The binder covers a helix on its target, a response regulator receiver domain-containing protein from Nocardioides aurantiacus, together with part of a nearby loop. Acidic side chains line one end of this surface, a leucine and a tryptophan occupy the middle, and the loop carries positive charge.

Target sequence: MQTTAAMPTVEPSVGSRTVLIVDDVEESRDLLMWQLERDSQLHVIGQAADGQEAVARAAELQPDLVVLDLNMPRRDGLTTIPQLYNVAPRTRVVVLTSYNSQEALHAAADLGAVKCLLKGMRRADLLSALHRALGLAD

Starting minibinder, 69 residues: MVEEALKFLKENEDNFNRFEFQVELIKFFKEFRKEGDIEGIYEVSKRIFEEGPEEQSDAAKEVLEHFLN

Computed backbone of the complex, before any changes:
């Protein structure tokens, strides 16, 4: 019986990709959420404040993308990368962090981060970089 | 509290597009909202729109859009 009825045509997004935001500072997560919310190709589906929560949320939500801050307490940033891949093998990890050493950025790439980006980026540049990390058209 | 925020803006006028500056601005606006200080939000917003360099104020305007809408 159910329903033939015309589905409501909701835009935004055929093909949008889901995002988990990981950062220990609430206002940082808020700002990033606001920078992403107008983008029709990205949809934030969760947030986490540390690596353990990030792994649990990634296992539950299976995001297409994790945006991860390296500068979290308890040295969680770098060790979280392989754990995320283990529980959400189709995700991609992009590091978004404050100025950091080349050593930390190389370590993140060696652990599987597909891009390492700095938090001072303009919104348009950030969005373009995230789209490219996901293989989406600019 | 408005005085603290205005001092922060003056001390950081060249840094409005830095992520950490925007995070601190969000913290001030959350406190204004929590305390019901509508005039604080207005005064700080006015300072940003009137006195910021155009490029720097675009970043701060993104933060304000959230609190004004």
């Amino acid at each position: 019986m159910q329903t033939t009825a015309a589905m409501p045509t909701v835009e935004p997004s055929v093909g949008s990709r889901t995002v988990l935001i990981v950062d220990d500072v609430e206002e940082s997560r808020d700002l990033l959420m606001w920078q992403l919310e107008r983008d029709s190709q990205l949809h934030v589906i969760g947030q986490a404040a540390d690596g353990q929560e990030a792994v649990a949320r990634a296992a539950e939500l299976q995001p297409d993308l994790v945006v991860l801050d390296l500068n979290m307490p308890r040295r969680d940033g770098l060790t979280t990368i392989p754990q995320l891949y283990n529980v959400a093998p189709r995700t991609r990890v992009v590091v978004l962090t404050s100025y950091n050493s080349q050593e930390a950025l190389h370590a993140a790439a060696d652990l599987g981060a597909v891009k390492c980006l700095l938090k001072g980026m303009r919104r348009a540049d950030l969005l373009s970089a995230l789209h490219r990390a996901l293989g989406l058209a600019d | 509290m408005v005085e603290e925020a205005l001092k922060f803006l003056k001390e950081n006028e060249d840094n409005f597009n830095r992520f950490e500056f925007q995070v601190e601005l969000i913290k001030f606006f959350k406190e204004f909202r929590k305390e019901g200080d509508i005039e604080g939000i207005y005064e700080v917003s006015k300072r940003i729109f009137e006195e910021g360099p155009e490029e720097q104020s675009d970043a701060a305007k993104e933060v304000l859009e959230h609190f004004l809408n």

All structures and binding effects here are computed, not measured, and may be mistaken. Each variant makes replacements in the parent, the best binder design so far.

## Positions 17, 62 and 65

Asn17 grazes target Gly120, Glu62 touches target Arg123, and Glu65 pairs with target Arg38. Does the Asn17Glu, Glu62Ser, Glu65Val variant outperform the parent?

No, predicted binding is on par, and the parent stays. Glu17 pairs with target Arg122 and Ser62 meets target Trp34, while Val65 loses contact. One salt bridge may simply offset another.

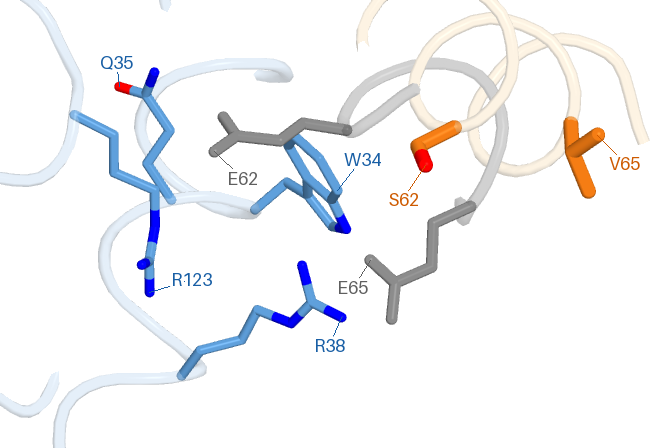
Glu62Ser and Glu65Val with target Trp34, Gln35, Arg38 and Arg123, showing old side chains in gray, new in orange and the target's in blue. Dashes in these pictures mark polar contacts in a single prediction; only those that persist from model to model count as bonds in the text.

## Position 58

Asp58, on helix 4, has no lasting target contact. How would you describe the impact of Asp58Glu?

Strongly positive in the prediction, and this becomes the parent. Glu58 forms a salt bridge with target Arg122, probably because its extra methylene brings the same charge within reach.

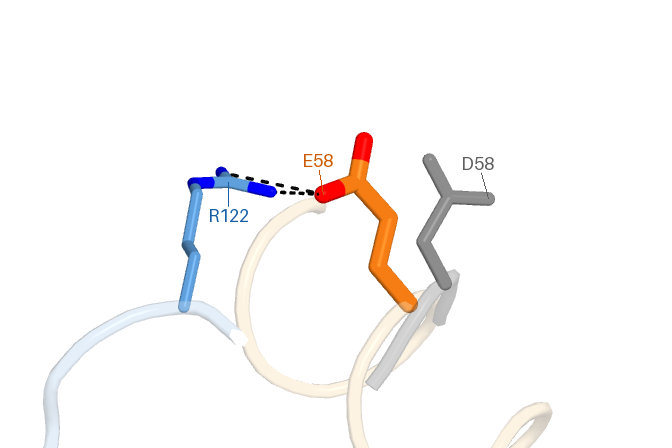
Asp58Glu with target Arg122.

## Positions 19 and 62

Phe19 lies against target Ser28, Leu31, Leu32 and Lys119; Glu62 now hydrogen-bonds to target Gln35. Would Phe19His with Glu62Phe be a step backward?

No, a predicted step forward, and both are kept. His19 hydrogen-bonds to target Ser28 and still touches Lys119. Phe62 covers target Leu31, Trp34 and Gln35, and binder His66 gains a hydrogen bond to target Glu37. Each new ring seems suited to its surroundings, but neither can be credited alone.

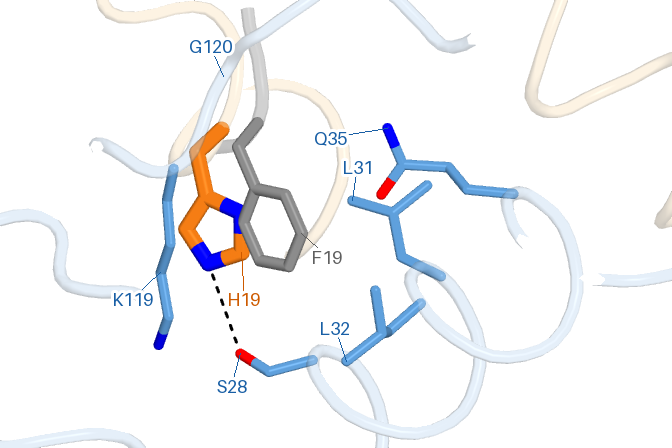
Phe19His with target Ser28, Leu31, Leu32 and Lys119.

## Positions 22 and 63

Gln22 rests on target Leu31, and Val63 brushes target Trp34. Is the Gln22Val, Val63Leu variant a poorer binder?

Yes, it is predicted to be far poorer. Val22 still meets target Leu31 and Leu63 presses closer to Trp34, so the contacts do not explain the loss.

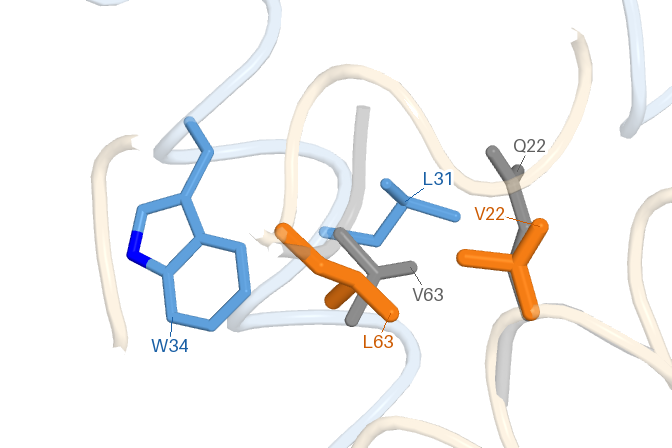
Gln22Val and Val63Leu with target Leu31 and Trp34.

## Positions 18 and 19

Arg18 lies along target Gly120 and Arg122, while His19 bonds to target Ser28. Is it fair to say that Arg18Thr with His19Arg beats the parent?

No, the prediction falls far short, and the binder cannot be placed reliably. Threonine may be too short for the target loop, or arginine unwelcome beside target Lys119.

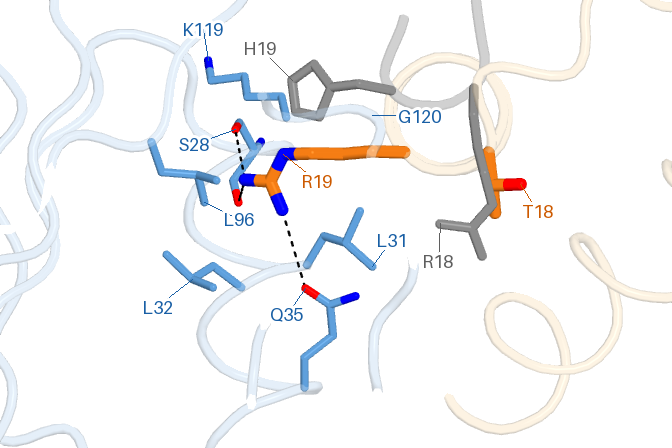
Arg18Thr and His19Arg with target Ser28, Leu31, Lys119 and Gly120.

## Position 55

Glu55 makes no stable contact with the target. What does Glu55Asp do to binding?

The expected effect is strongly negative. Asp55 makes no contact either, but the binder shifts: its Glu58, Lys61 and Glu65 meet target Trp34, while Ile26 leaves that ring and Phe62 leaves target Gln35. Aspartate favors helices less than glutamate does and may unsettle helix 4.

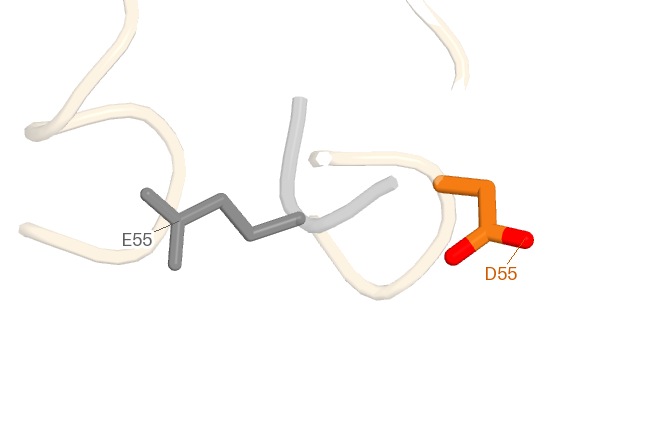
Glu55Asp, with the old binder laid onto the new pose.

## Position 65

In this parent, Glu65 has no regular target partner. Would Glu65Lys set the binder back?

No, the prediction is more like standing still, and the parent is retained. Lys65 also finds no partner, which may explain why reversing the charge matters little here.

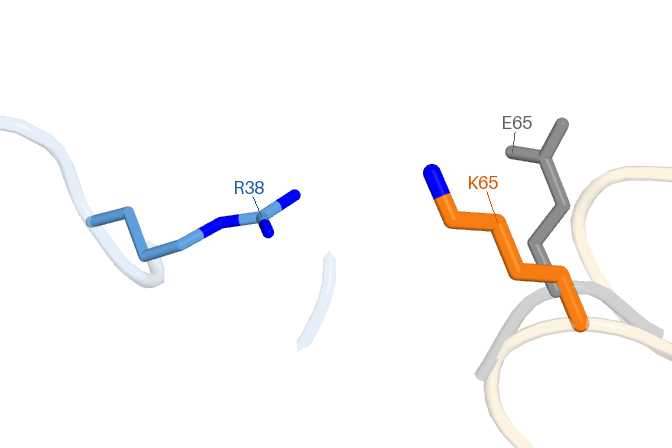
Glu65Lys with target Arg38.

## Position 23

Val23 sits against target Glu27 and Ser28. Does Val23His make a weaker binder?

Yes, a much weaker one by prediction. His23 touches target Val25 and Glu27 but leaves Ser28, and binder His66 loses its bond to target Glu37. The ring is probably too bulky for this spot.

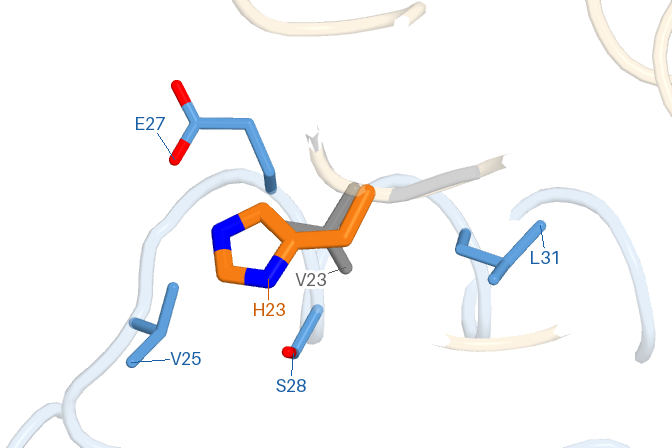
Val23His with target Val25, Glu27, Ser28 and Leu31.

## Positions 62, 64 and 66

Phe62 covers target Leu31, Trp34 and Gln35, Leu64 has no lasting target contact, and His66 touches target Trp34 and bonds to Glu37. Does the Phe62Leu, Leu64Ile, His66Gln variant outperform the parent?

Yes, in the prediction it does, and all three carry forward. Leu62 keeps target Trp34 and Gln35, Gln66 keeps only Trp34, and Ile64 stays out of contact. Lost contacts hardly explain a gain; the new side chains may fit around the tryptophan more comfortably, though their effects cannot be separated.

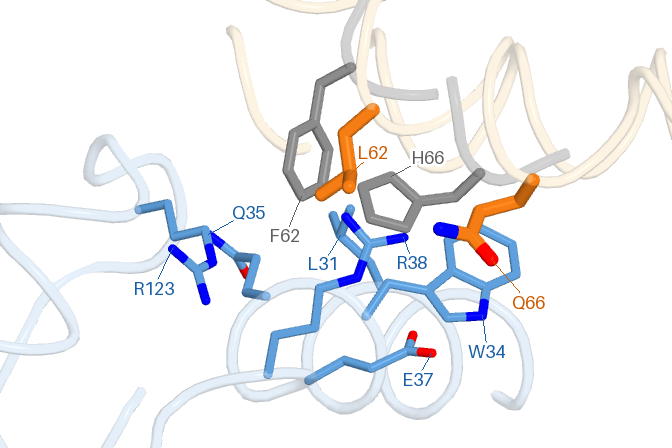
Phe62Leu and His66Gln with target Leu31, Trp34, Gln35 and Glu37.

## Positions 38 and 60

Neither Ile38 nor Ala60 consistently touches the target. What is the impact of Ile38Arg with Ala60Gly?

Sharply negative, most likely, going by the prediction. Neither new residue reaches the target. Binder Glu65 pairs with target Arg38, but binder Arg18 loses its hydrogen bonds to the backbone of target Gly120 and Met121. Removing a hydrophobic side chain and putting glycine in a helix could loosen the fold.

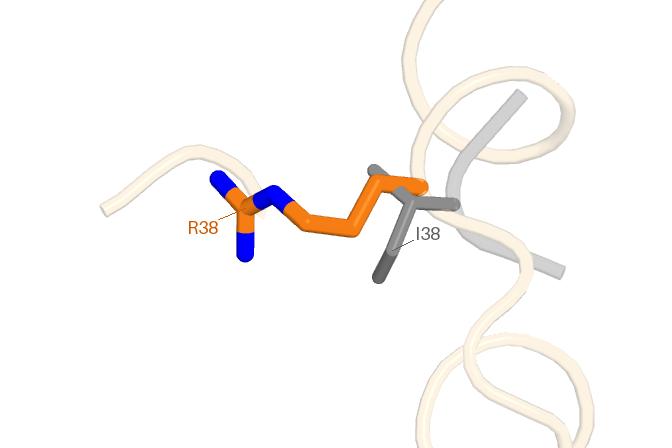
Ile38Arg on the binder.

## Position 26

Ile26 nestles among target Glu27, Leu31 and Trp34. Would Ile26Tyr be a step backward?

Yes, modelled binding worsens greatly. Tyr26 hydrogen-bonds to target Asp30 but gives up Trp34. Binder Leu62 gains target Leu31 while Gln22 loses it, and Arg18 loses its bond to target Met121. The large ring probably disrupts a close fit.

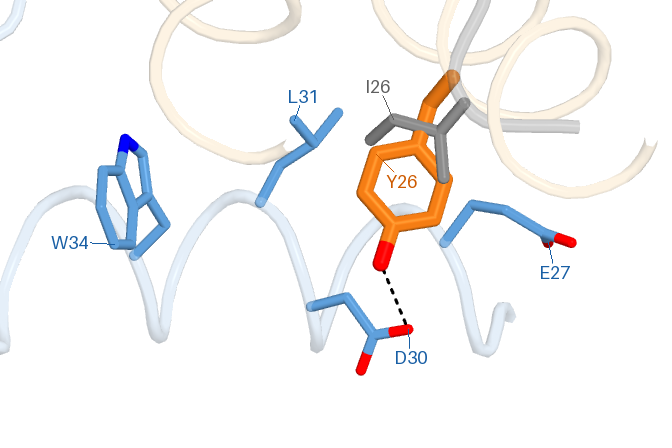
Ile26Tyr with target Glu27, Asp30, Leu31 and Trp34.

## Positions 51 and 53

Glu51, in helix 3, and Pro53, in the following loop, have no persistent target contacts. Is the Glu51Val, Pro53Lys variant a poorer binder?

Yes, it is computed to be poorer. The new residues make no contact either, yet binder Arg18 loses both backbone bonds to the target loop. Without proline, the turn into helix 4 may be less well defined.

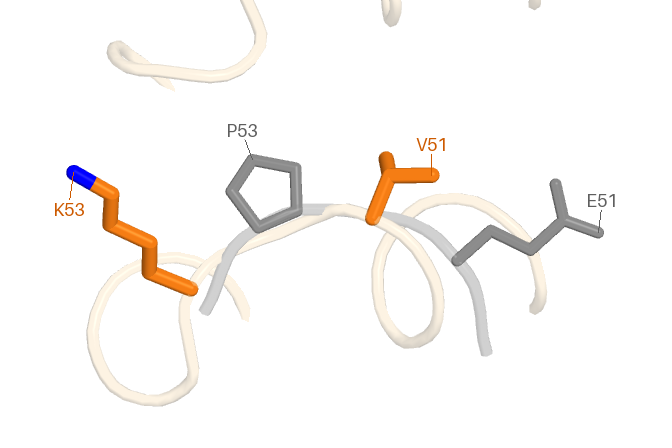
Glu51Val and Pro53Lys on the binder.

## Position 65 beside Gln66

Glu65 still lacks a regular target partner, but the parent now carries Leu62, Ile64 and Gln66. Does Glu65Lys outperform this parent?

No, it is predicted to underperform by a wide margin. Lys65 sits near the like-charged target Arg38, and binder Arg18 loses its backbone bonds. Repulsion is plausible, but the earlier neutral result suggests it depends on the neighboring residues.

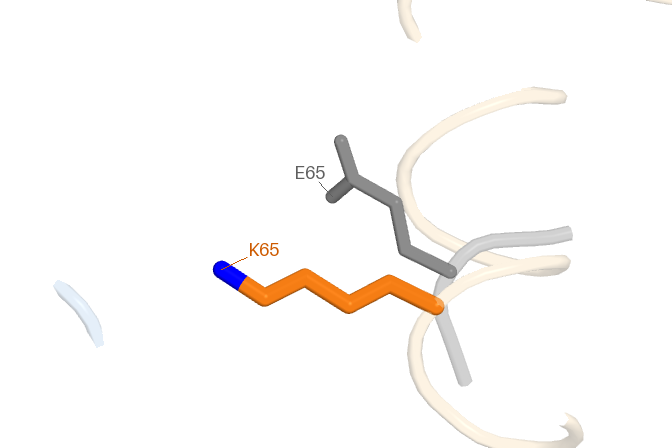
Glu65Lys on the binder.

## Position 55 in the current parent

Glu55 remains without a stable target contact. How would you describe the impact of Glu55Asp here?

Strongly negative again, according to the prediction. Asp55 gains nothing, and binder Arg18 lets go of the target backbone. Losses in two different parents suggest an indirect role for glutamate, perhaps in steadying helix 4.

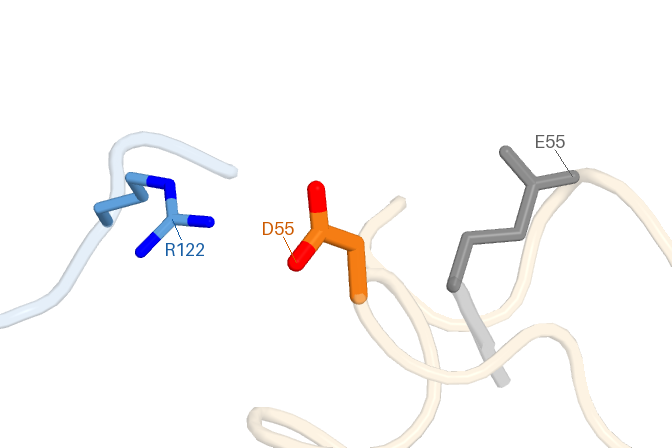
Glu55Asp with target Arg122, the old binder laid onto the new pose.

## Positions 19, 23 and 58

His19 bonds to target Ser28, Val23 touches target Glu27, and Glu58 pairs with target Arg122. Would His19Arg, Val23Thr and Glu58Phe together be a setback?

Yes, a large predicted one, with no dependable binding position. Phenylalanine cannot make the salt bridge, and both variants with Arg19 are hard to place, but no single cause is isolated.

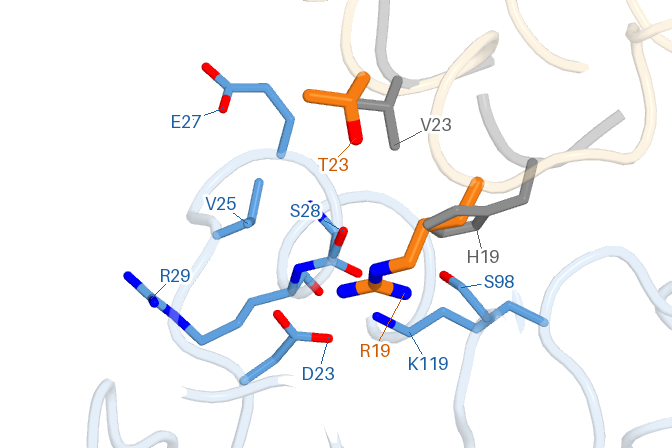
His19Arg and Val23Thr with target Glu27, Ser28 and Lys119, the variant laid onto the earlier design's pose.

## Positions 30, 58 and 62

Lys30 forms salt bridges with target Glu26, Glu27 and Asp30, Glu58 pairs with target Arg122, and Leu62 lies on target Trp34 and Gln35. Is the Lys30Asn, Glu58Gly, Leu62Glu variant a poorer binder?

Yes, far poorer in the prediction. Asn30 only skims target Glu27, Gly58 loses contact, and Glu62 keeps just Trp34. Binder Arg18 also loses its bond to target Gly120. Removing charge pairs on both sides of the interface probably contributes.

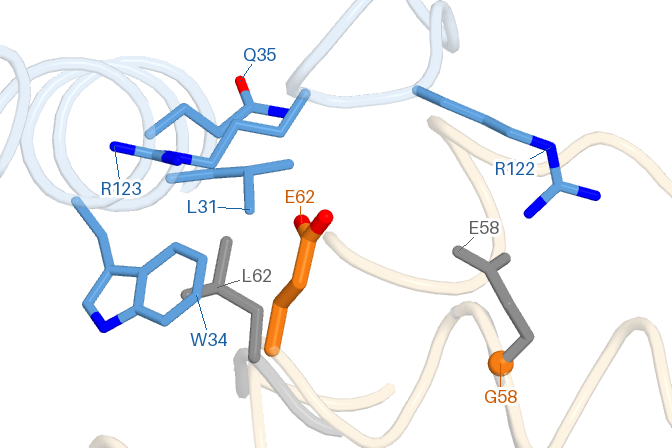
Glu58Gly and Leu62Glu with target Trp34, Gln35 and Arg122.

## What the target asks of a binder

The best design overall carries Phe19His, Asp58Glu, Glu62Leu, Leu64Ile and His66Gln, and is predicted to bind far better than the start, with a confidently modelled interface.

Final sequence: MVEEALKFLKENEDNFNRHEFQVELIKFFKEFRKEGDIEGIYEVSKRIFEEGPEEQSEAAKLVIEQFLN

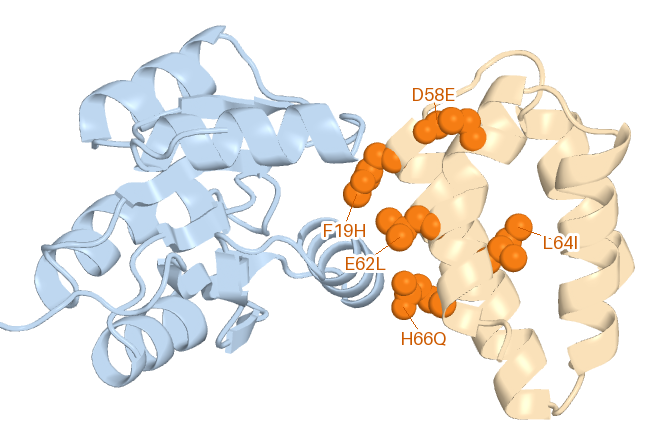
The final complex, with the target pale blue, the binder pale orange and side chains that differ from the start as orange spheres.

The predictions favor complementary charges around a closely fitted center. Glutamate at binder position 58, reaching target Arg122, is the only gain traced to a single replacement. Opposite it, binder Lys30 meets the acidic cluster of target Glu26, Glu27 and Asp30. Binder Arg18 holds the backbone of target Gly120 and Met121, bonds that many poorer variants lose, and His19 offers a polar ring to target Ser28.

In the center, the favored design uses compact hydrophobic side chains at 23, 26 and 62, with Gln22 against target Leu31 and Gln66 and Phe67 against target Trp34. The predictions argue against bulky rings at 23 and 26, aspartate at 55, lysine at 65 in the final setting and, less certainly, arginine at 19. They also favor caution away from the interface, where replacements can disturb the contacts other residues make.